The target is a HIT family protein from the Terrabacteria group, possibly a single domain of it.

Target sequence: MCLFCRIIHQEIPSYKIYEDEHTYAFLDIFPMSKGHTLVVPKHHSEHVLEASDETIHRCFEVIKIITKHYDEVLKATGYNIVSNVHESSGQSVFHTHFHIIPRYKVDHHLFESFKQVKEQIDLFSLHQDIKL

Starting nanobody, numbered sequentially along the chain: QVQLVESGGGLVQAGGSLRLSCAASGFLGGILLQRWYRQAPGKEREWVAAIDGLFGNTYYADSVKGRFTISRDNAKNTVYLQMNSLKPEDTAVYYCNVLDLDSSGSVRDYWGQGTQVTVSA

Computed backbone of the complex, before any changes:
């Protein structure tokens, strides 16, 4: 049973923010910002690309509820909504989850840690190869 | 390297008291649960008490309720088990356990090597 399943079943304690029949949300105890929150579906899937459309929809309803609340109580001015898929993106718990990372006017932008690819990418050829 | 070191065990008469300590070193993460277990000769290890790392709620096995108290000192990274009204059946090796969450999202159980408690009739 994964860490988030154990949290949902209250085998492991958490700072609960929200719960309904399908969705559980709690504070990240290693936060990237004040109010960093994890929104997880109760039905286990390993990442967002494996989760059902209904599951994803319900998680985003909860994200909207929580961010409206944080607008008021945290005075957050922006949010990053992130779901990592597989280890190469940084996923370490293989249970679908969404990060709510509140941002404030003076904090660092998340994408400041990303760099543009320095290698030259032939965008025309790439587009021809990958377009649907 | 995470290490848990129990201390405070010994020989005591029935009705007496002991206080066990579990000092933790090398933790880099977030402690979720801190627990005490015990193992009597020829028996399986059994849970005794727990304290959660977030709210400090305490939990006890029925056999020790009202006699044992778990507590912690966060500044010292130390968990205590105050054992009062000791009985011969409390004789066991006592182990501390920590459930820790690291910043990578990994959950680990850590165990001490144990401290002997002997309660004479």
């Amino acid at each position: 049973m994964c860490l988030f399943c154990r949290i949902i079943h209250q085998e492991i304690p958490s700072y609960k923010i929200y719960e309904d029949e399908h969705t559980y949300a709690f504070l990240d105890i290693f936060p990237m910002s004040k109010g960093h929150t994890l929104v997880v579906p109760k039905h286990h899937s390993e990442h967002v690309l494996e989760a059902s459309d209904e599951t994803i929809h319900r998680c985003f309803e909860v994200i909207k509820i929580i961010t409206k609340h944080y607008d008021e109580v945290l005075k957050a001015t922006g949010y990053n909504i992130v779901s990592n898929v597989h280890e190469s993106s940084g996923q370490s718990v293989f249970h679908t989850h969404f990060h709510i990372i509140p941002r404030y006017k003076v904090d660092h932008h998340l994408f400041e840690s990303f760099k543009q690819v320095k290698e030259q990418i032939d965008l025309f050829s790439l587009h021809q190869d990958i377009k649907l | 390297q995470v290490q848990l070191v129990e201390s405070g065990g010994g020989l005591v008469q029935a009705g007496g008291s002991l206080r066990l300590s579990c000092a933790a070193s090398g933790f880099l993460g977030g402690i979720l649960l801190q627990r005490w277990y015990r193992q009597a000769p020829g028996k399986e290890r059994e849970w005794v008490a727990a304290i959660d790392g977030l709210f400090g709620n305490t939990y006890y096995a029925d056999s020790v309720k009202g006699r044992f108290t778990i507590s912690r000192d966060n500044a010292k990274n130390t968990v205590y088990l105050q054992m009062n009204s000791l009985k011969p059946e409390d004789t066991a090796v006592y182990y501390c356990n920590v459930l820790d969450l690291d910043s990578s999202g990994s959950v680990r159980d850590y165990w001490g090597q144990g401290t002997q408690v002997t309660v004479s009739a």

All structures and binding outcomes here are computational estimates, and none has been measured.

Can you tell me whether G30A is predicted to improve or worsen binding to the target?

Result: It is predicted to improve it. Gly30, in the binder's CDR1, only grazes target Ile29 and Phe30, whereas alanine rests against both. The added methyl group probably fills a small gap beside these hydrophobic side chains. This variant becomes the template, the best design so far, on which further mutations are made.

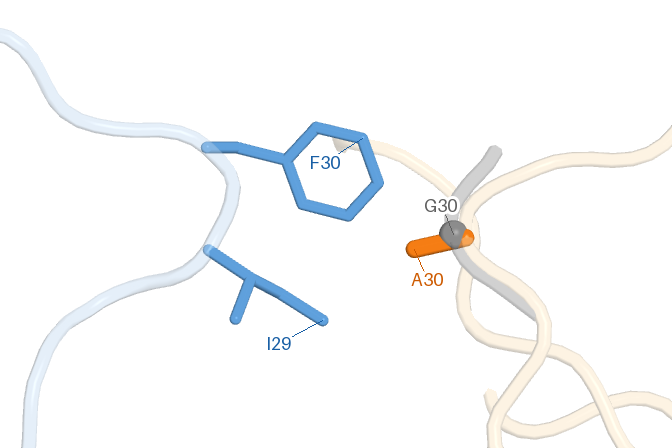
G30A beside target Ile29 and Phe30, with the old side chain in gray, the new one in orange and target residues in blue. The close-ups each come from a single predicted structure, whose polar contacts are dashed; the text follows the consensus of the predictions, so the two can differ.

Which direction does predicted binding move with G29S and V107L?

Result: It stays about flat. In CDR1, Ser29 meets target Phe30, where glycine had no lasting contact. In CDR3, Leu107 keeps valine's contact with target Leu3 and also reaches Ile12. The extra contacts bring no clear gain, and the template is unchanged.

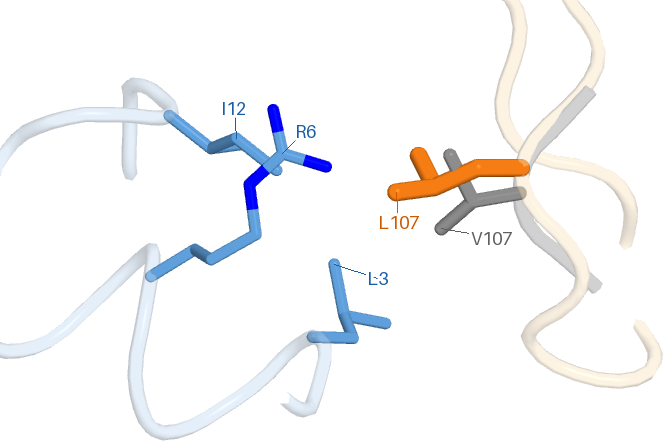
V107L with target Leu3, Arg6 and Ile12.

How does V107L alone rate as a modification to predicted binding?

Result: Very harmful, most likely. Val107 sits against target Leu3, but the leucine variant cannot be placed on the target with confidence. The contacts do not explain this, since the same leucine was accommodated alongside G29S. Its effect may depend on the rest of the binder, and the template keeps valine.

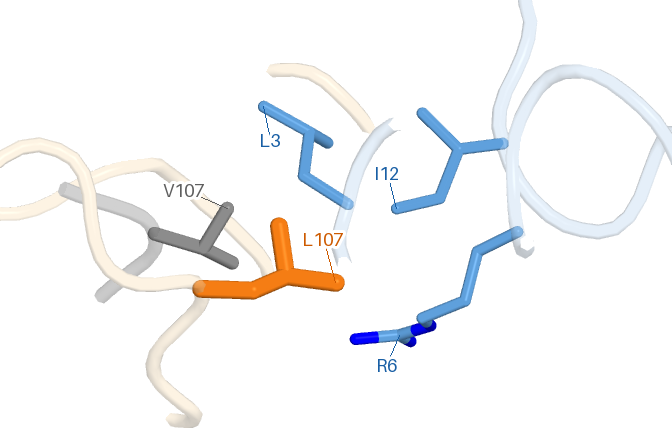
V107L overlaid on the template's pose, near target Leu3, Arg6 and Ile12.

What is the expected binding outcome of G105A with S106T?

Result: Probably improved binding. Both lie in CDR3. Ala105, like the glycine before it, just brushes target Leu3, Ser92 and Val93, and neither serine nor threonine at 106 holds a steady contact. A backbone hydrogen bond between binder Ser104 and target Ser92 is actually lost. The more constrained residues may steady the loop, though the contacts do not show why the pair helps or which mutation matters. Both enter the template.

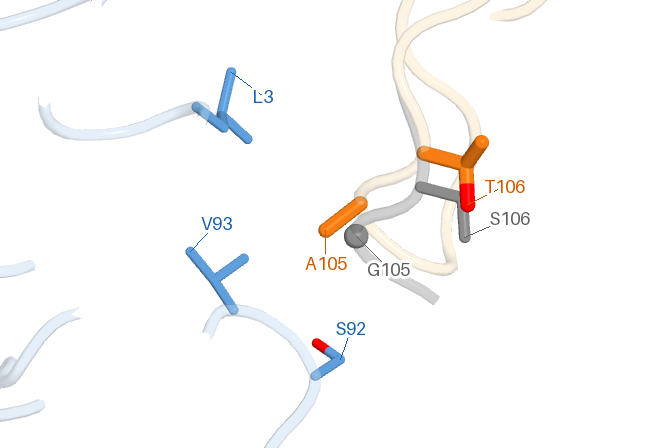
G105A and S106T with target Leu3, Ser92 and Val93.

Is D52N predicted to make the binder stickier toward the target?

Result: No, likely far less sticky. Asp52 in CDR2 lies against target Pro13, and with asparagine no reliable complex emerges. The two side chains are similar in size, and proline offers no charge to pair with, so that contact hardly explains the loss. The carboxylate may instead help hold the binder's own loop in shape. Asp52 stays.

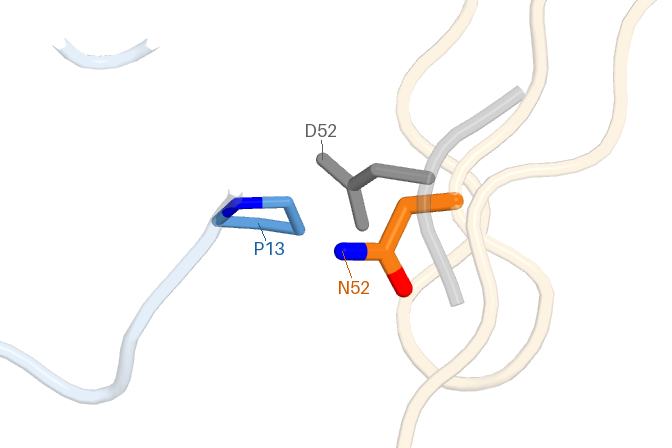
D52N overlaid on the template's pose, beside target Pro13.

Can you tell me, please, whether predicted binding gets worse or better with the L99I variant?

Result: Worse, most likely. Leu99 in CDR3 presses against target Ile12, while isoleucine loses that contact and only skims Arg6. Branching closer to the backbone probably keeps it from reaching the same hydrophobic surface. The hydrogen bond between binder Ser104 and target Ser92 returns without making up the difference, and Leu99 is retained.

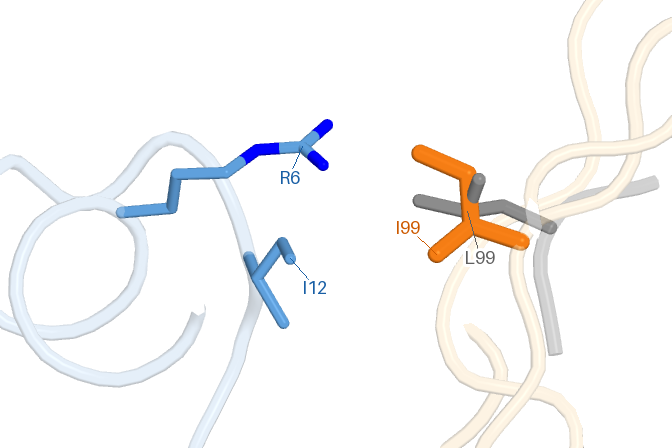
L99I with target Arg6 and Ile12.

Do A30I and L54M together improve or worsen predicted binding?

Result: They worsen it greatly, leaving no dependable binding pose. In the template, Ala30 fits against target Ile29 and Phe30, and Leu54 in CDR2 spans target Pro13, Ser14 and Tyr15. Isoleucine may be too bulky where a methyl group suffices, and methionine is more flexible than leucine. Their effects cannot be separated here, and neither is kept.

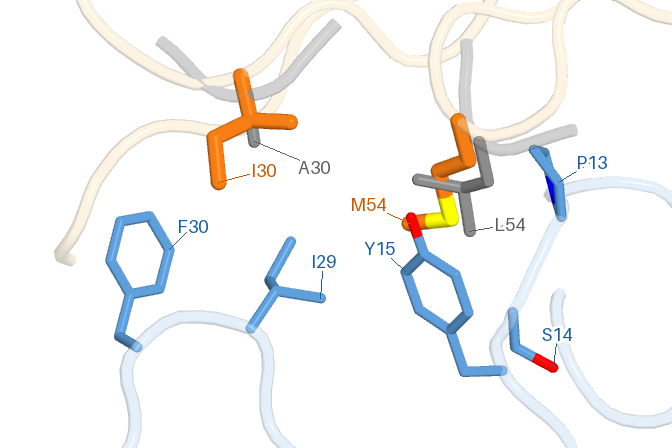
L54M and A30I with target Pro13, Ser14, Tyr15, Ile29 and Phe30.

Which way is binding expected to move with F55S, D102R and S103M?

Result: Sharply downward, with the binder's placement now uncertain. Phe55 in CDR2 lies against target Tyr15, while in CDR3 Ser103 contacts target Phe30 and Asp102 grazes it. Removing an aromatic partner for the tyrosine is one plausible cause, but the charge reversal at 102 or the longer chain at 103 could also contribute. The template stands.

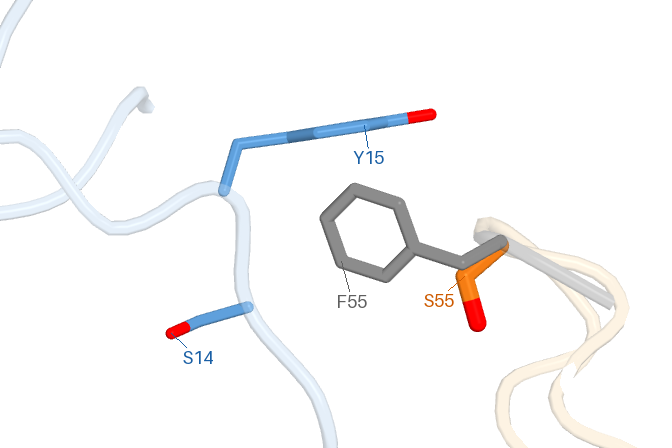
F55S overlaid on the template's pose, near target Ser14 and Tyr15.

How would you rate L32W for its predicted effect on binding?

Result: Most likely very harmful. Leu32 in CDR1 nestles against target Ile12 and Pro13, and the tryptophan variant yields no trustworthy pose. Both residues are hydrophobic, so the trouble is probably shape: a broad, rigid indole may not fit a space that suits leucine. Leu32 remains.

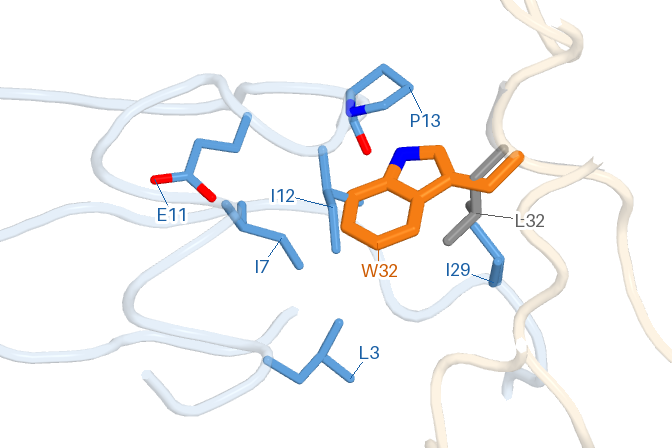
L32W overlaid on the template's pose, among target Leu3, Ile7, Glu11, Ile12, Pro13 and Ile29.

What binding outcome is expected from L54M, S103K and V107T?

Result: Probably much diminished binding, although the contacts at these positions survive. Met54 still covers target Pro13, Ser14 and Tyr15 and adds Ile29, Lys103 still meets target Phe30, and Thr107 still meets target Leu3. A charge beside the aromatic ring or a hydroxyl beside the leucine may be costly, but no single mutation can be blamed. All are set aside.

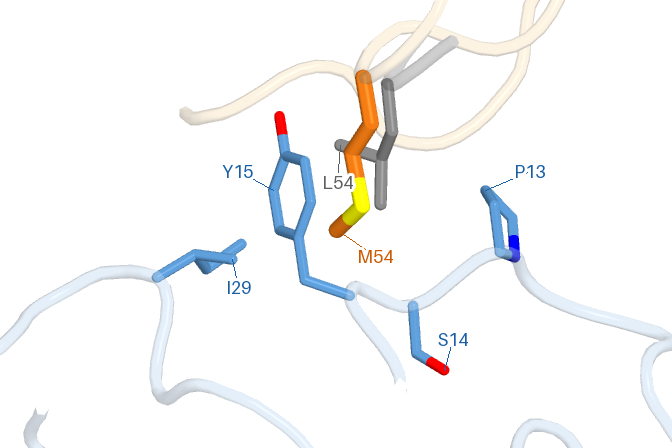
L54M with target Pro13, Ser14, Tyr15 and Ile29.

Are G29S, I31V and D100S predicted to make the binder stickier?

Result: No, likely about unchanged. Ser29 makes a glancing contact with target Phe30 that glycine lacked. Binder positions 31 in CDR1 and 100 in CDR3 have no persistent contact before or after, which may be why they tolerate these substitutions. The template stays as it is.

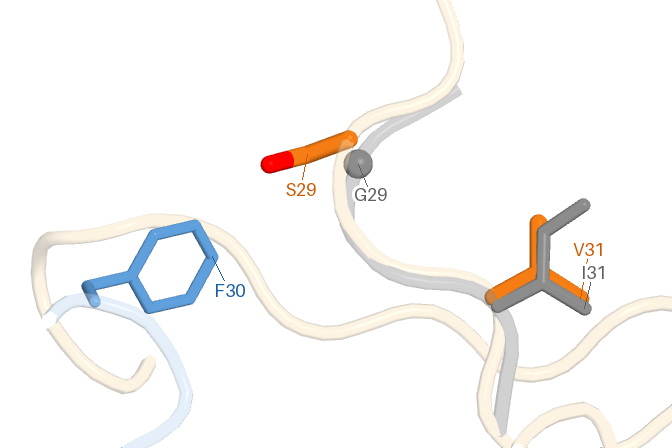
G29S and I31V near target Phe30.

Does predicted binding get worse or better with the A30E, L101Y and S103T variant?

Result: Much worse, most likely, and no convincing complex is found. In the template, all three binder positions touch target Phe30. Ala30 also meets Ile29, and Leu101 in CDR3 reaches both Leu3 and Ile29. Glutamate would bring a charge to this nonpolar patch, and tyrosine and threonine would add bulk, so any of them could disturb the fit. None is carried forward.

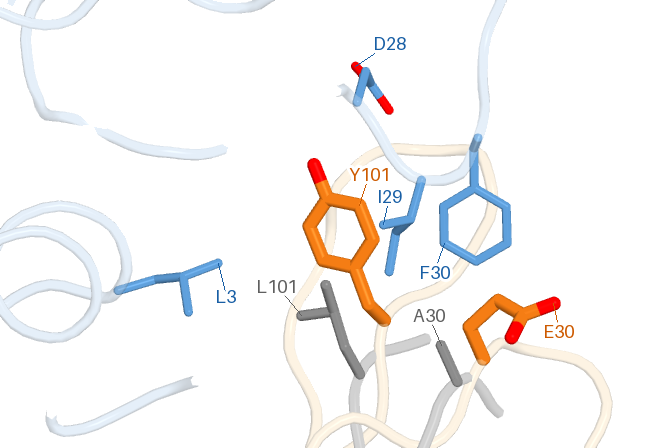
L101Y and A30E with target Leu3, Asp28, Ile29 and Phe30.

Can you tell me whether L54H, L99M and S104A improve or worsen modelled binding?

Result: They are predicted to worsen it severely, and the pose becomes unreliable. Binder Leu54 normally covers target Pro13 through Tyr15, Leu99 meets Ile12, and Ser104 lightly touches Ser92. A polar ring at 54 and a more flexible chain at 99 may both spoil the leucines' hydrophobic fit, though the individual effects are unknown. The template is retained.

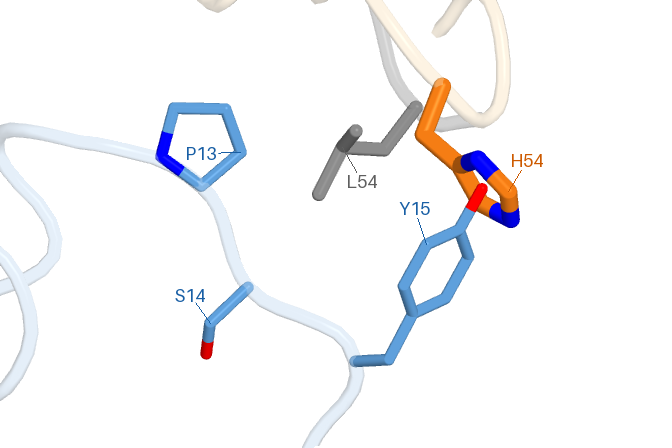
L54H overlaid on the template's pose, along target Pro13, Ser14 and Tyr15.

In which direction do D52L, D102L and S103I move predicted binding?

Result: Steeply downward, with no credible docked arrangement. Hydrophobic side chains replace polar ones at binder position 52, beside target Pro13, and at 102 and 103, beside target Phe30. Nonpolar neighbors on the target are apparently not enough to make this favorable. Losing Asp52 could suffice, as D52N suggests, but the other two mutations may add to the effect. These are dropped.

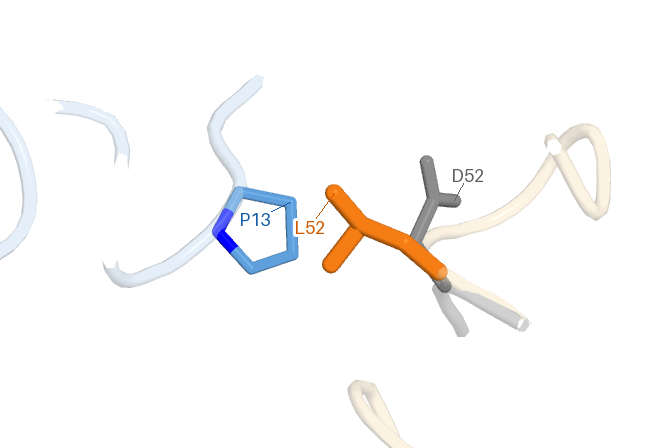
D52L overlaid on the template's pose, next to target Pro13.

How does G29S on its own rate as a change to predicted binding?

Result: Neutral, most likely. Binder Ser29 settles against target Phe30, where glycine made no steady contact. A small polar side chain probably gains little from an aromatic surface, which fits the flat outcomes of the earlier trials containing G29S. The template keeps Gly29.

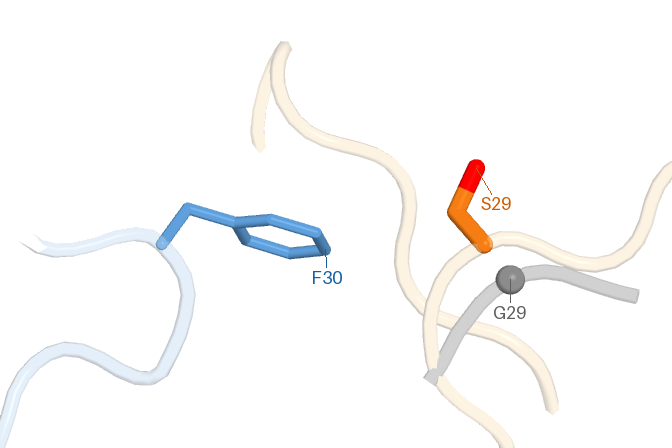
G29S beside target Phe30.

What is the expected binding outcome of L33F with V107R?

Result: Probably greatly diminished binding, with the complex no longer confidently modelled. Leu33 in CDR1 rests on target Pro13, and Val107 on target Leu3. Phenylalanine may crowd the proline, while arginine would put a positive charge by a hydrophobic residue and near target Arg6. Either could be responsible, and neither is adopted.

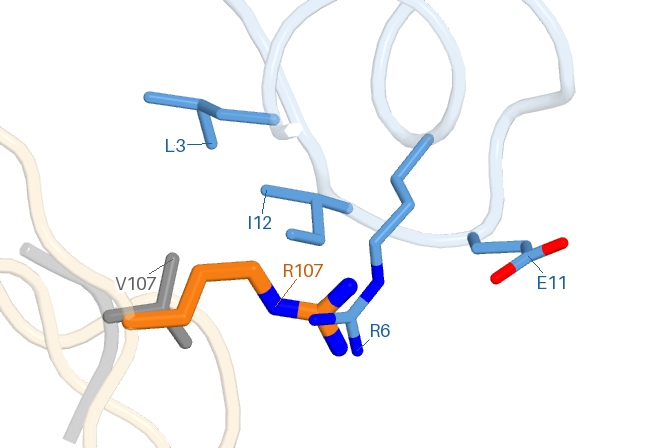
V107R overlaid on the template's pose, near target Leu3, Arg6, Glu11 and Ile12.

Are D100S, V107L and R108Y together expected to make the binder stickier toward the target?

Result: Yes, likely stickier. Leu107 extends valine's contact with target Leu3 to include Ile12, and the backbone hydrogen bond between binder Ser104 and target Ser92 reappears. Positions 100 and 108 make no lasting target contact before or after, so losing their charges may act indirectly through CDR3. Since V107L alone fared far worse on an earlier template, the credit belongs to the combination. All three join the template.

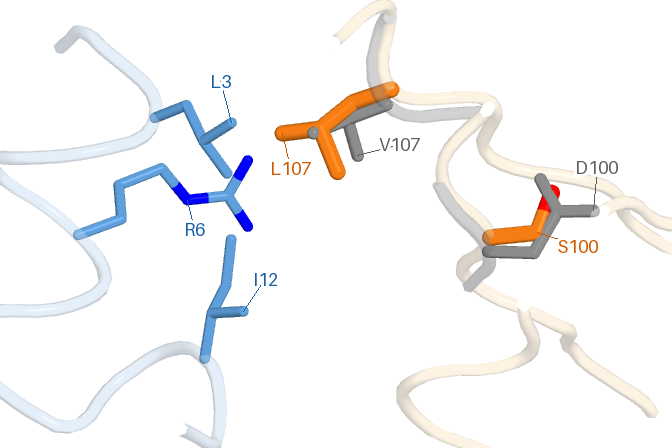
V107L and D100S with target Leu3, Arg6 and Ile12.

That template is the best design overall, carrying G30A, D100S, G105A, S106T, V107L and R108Y. It is predicted to bind far better than the starting nanobody, with moderate confidence in the modelled interface.

Final sequence: QVQLVESGGGLVQAGGSLRLSCAASGFLGAILLQRWYRQAPGKEREWVAAIDGLFGNTYYADSVKGRFTISRDNAKNTVYLQMNSLKPEDTAVYYCNVLSLDSSATLYDYWGQGTQVTVSA

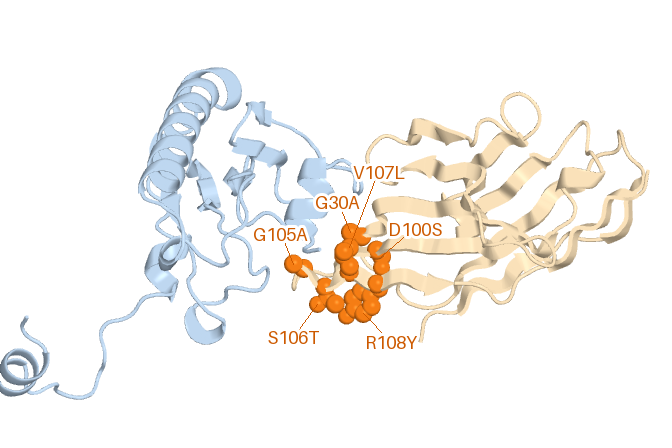
The whole final complex, with the target in pale blue, the binder in pale orange and side chains that differ from the start as orange spheres.

What does this target want from a binder? The predictions favor closely fitted, mostly hydrophobic side chains. At target Pro13, they favor binder Leu32, Leu33 and Asp52, where even asparagine is a poor substitute. Binder Leu54 covers target Pro13 through Tyr15 and forms a backbone hydrogen bond with Tyr15, with the aromatic Phe55 alongside. Target Ile12 is best met by leucine at 99.

Around target Leu3, Ile29 and Phe30, the predictions favor leucine at binder position 101 and small residues at 30 and 103, namely alanine and serine. Position 107 suits an aliphatic side chain, with leucine favored only in the company of other CDR3 mutations. Ala105 and Thr106 are favored as a pair, while the Ser104 hydrogen bond to target Ser92 does not consistently track the outcome.

The predictions argue against tryptophan at 32, isoleucine at 99 and replacing Asp52. Less directly, because these mutations came in groups, they discourage replacing Leu54 or Phe55, enlarging residues 30, 33, 101 or 103, and placing charges against the hydrophobic patch. An added contact, as with Ser29, does not by itself raise predicted binding.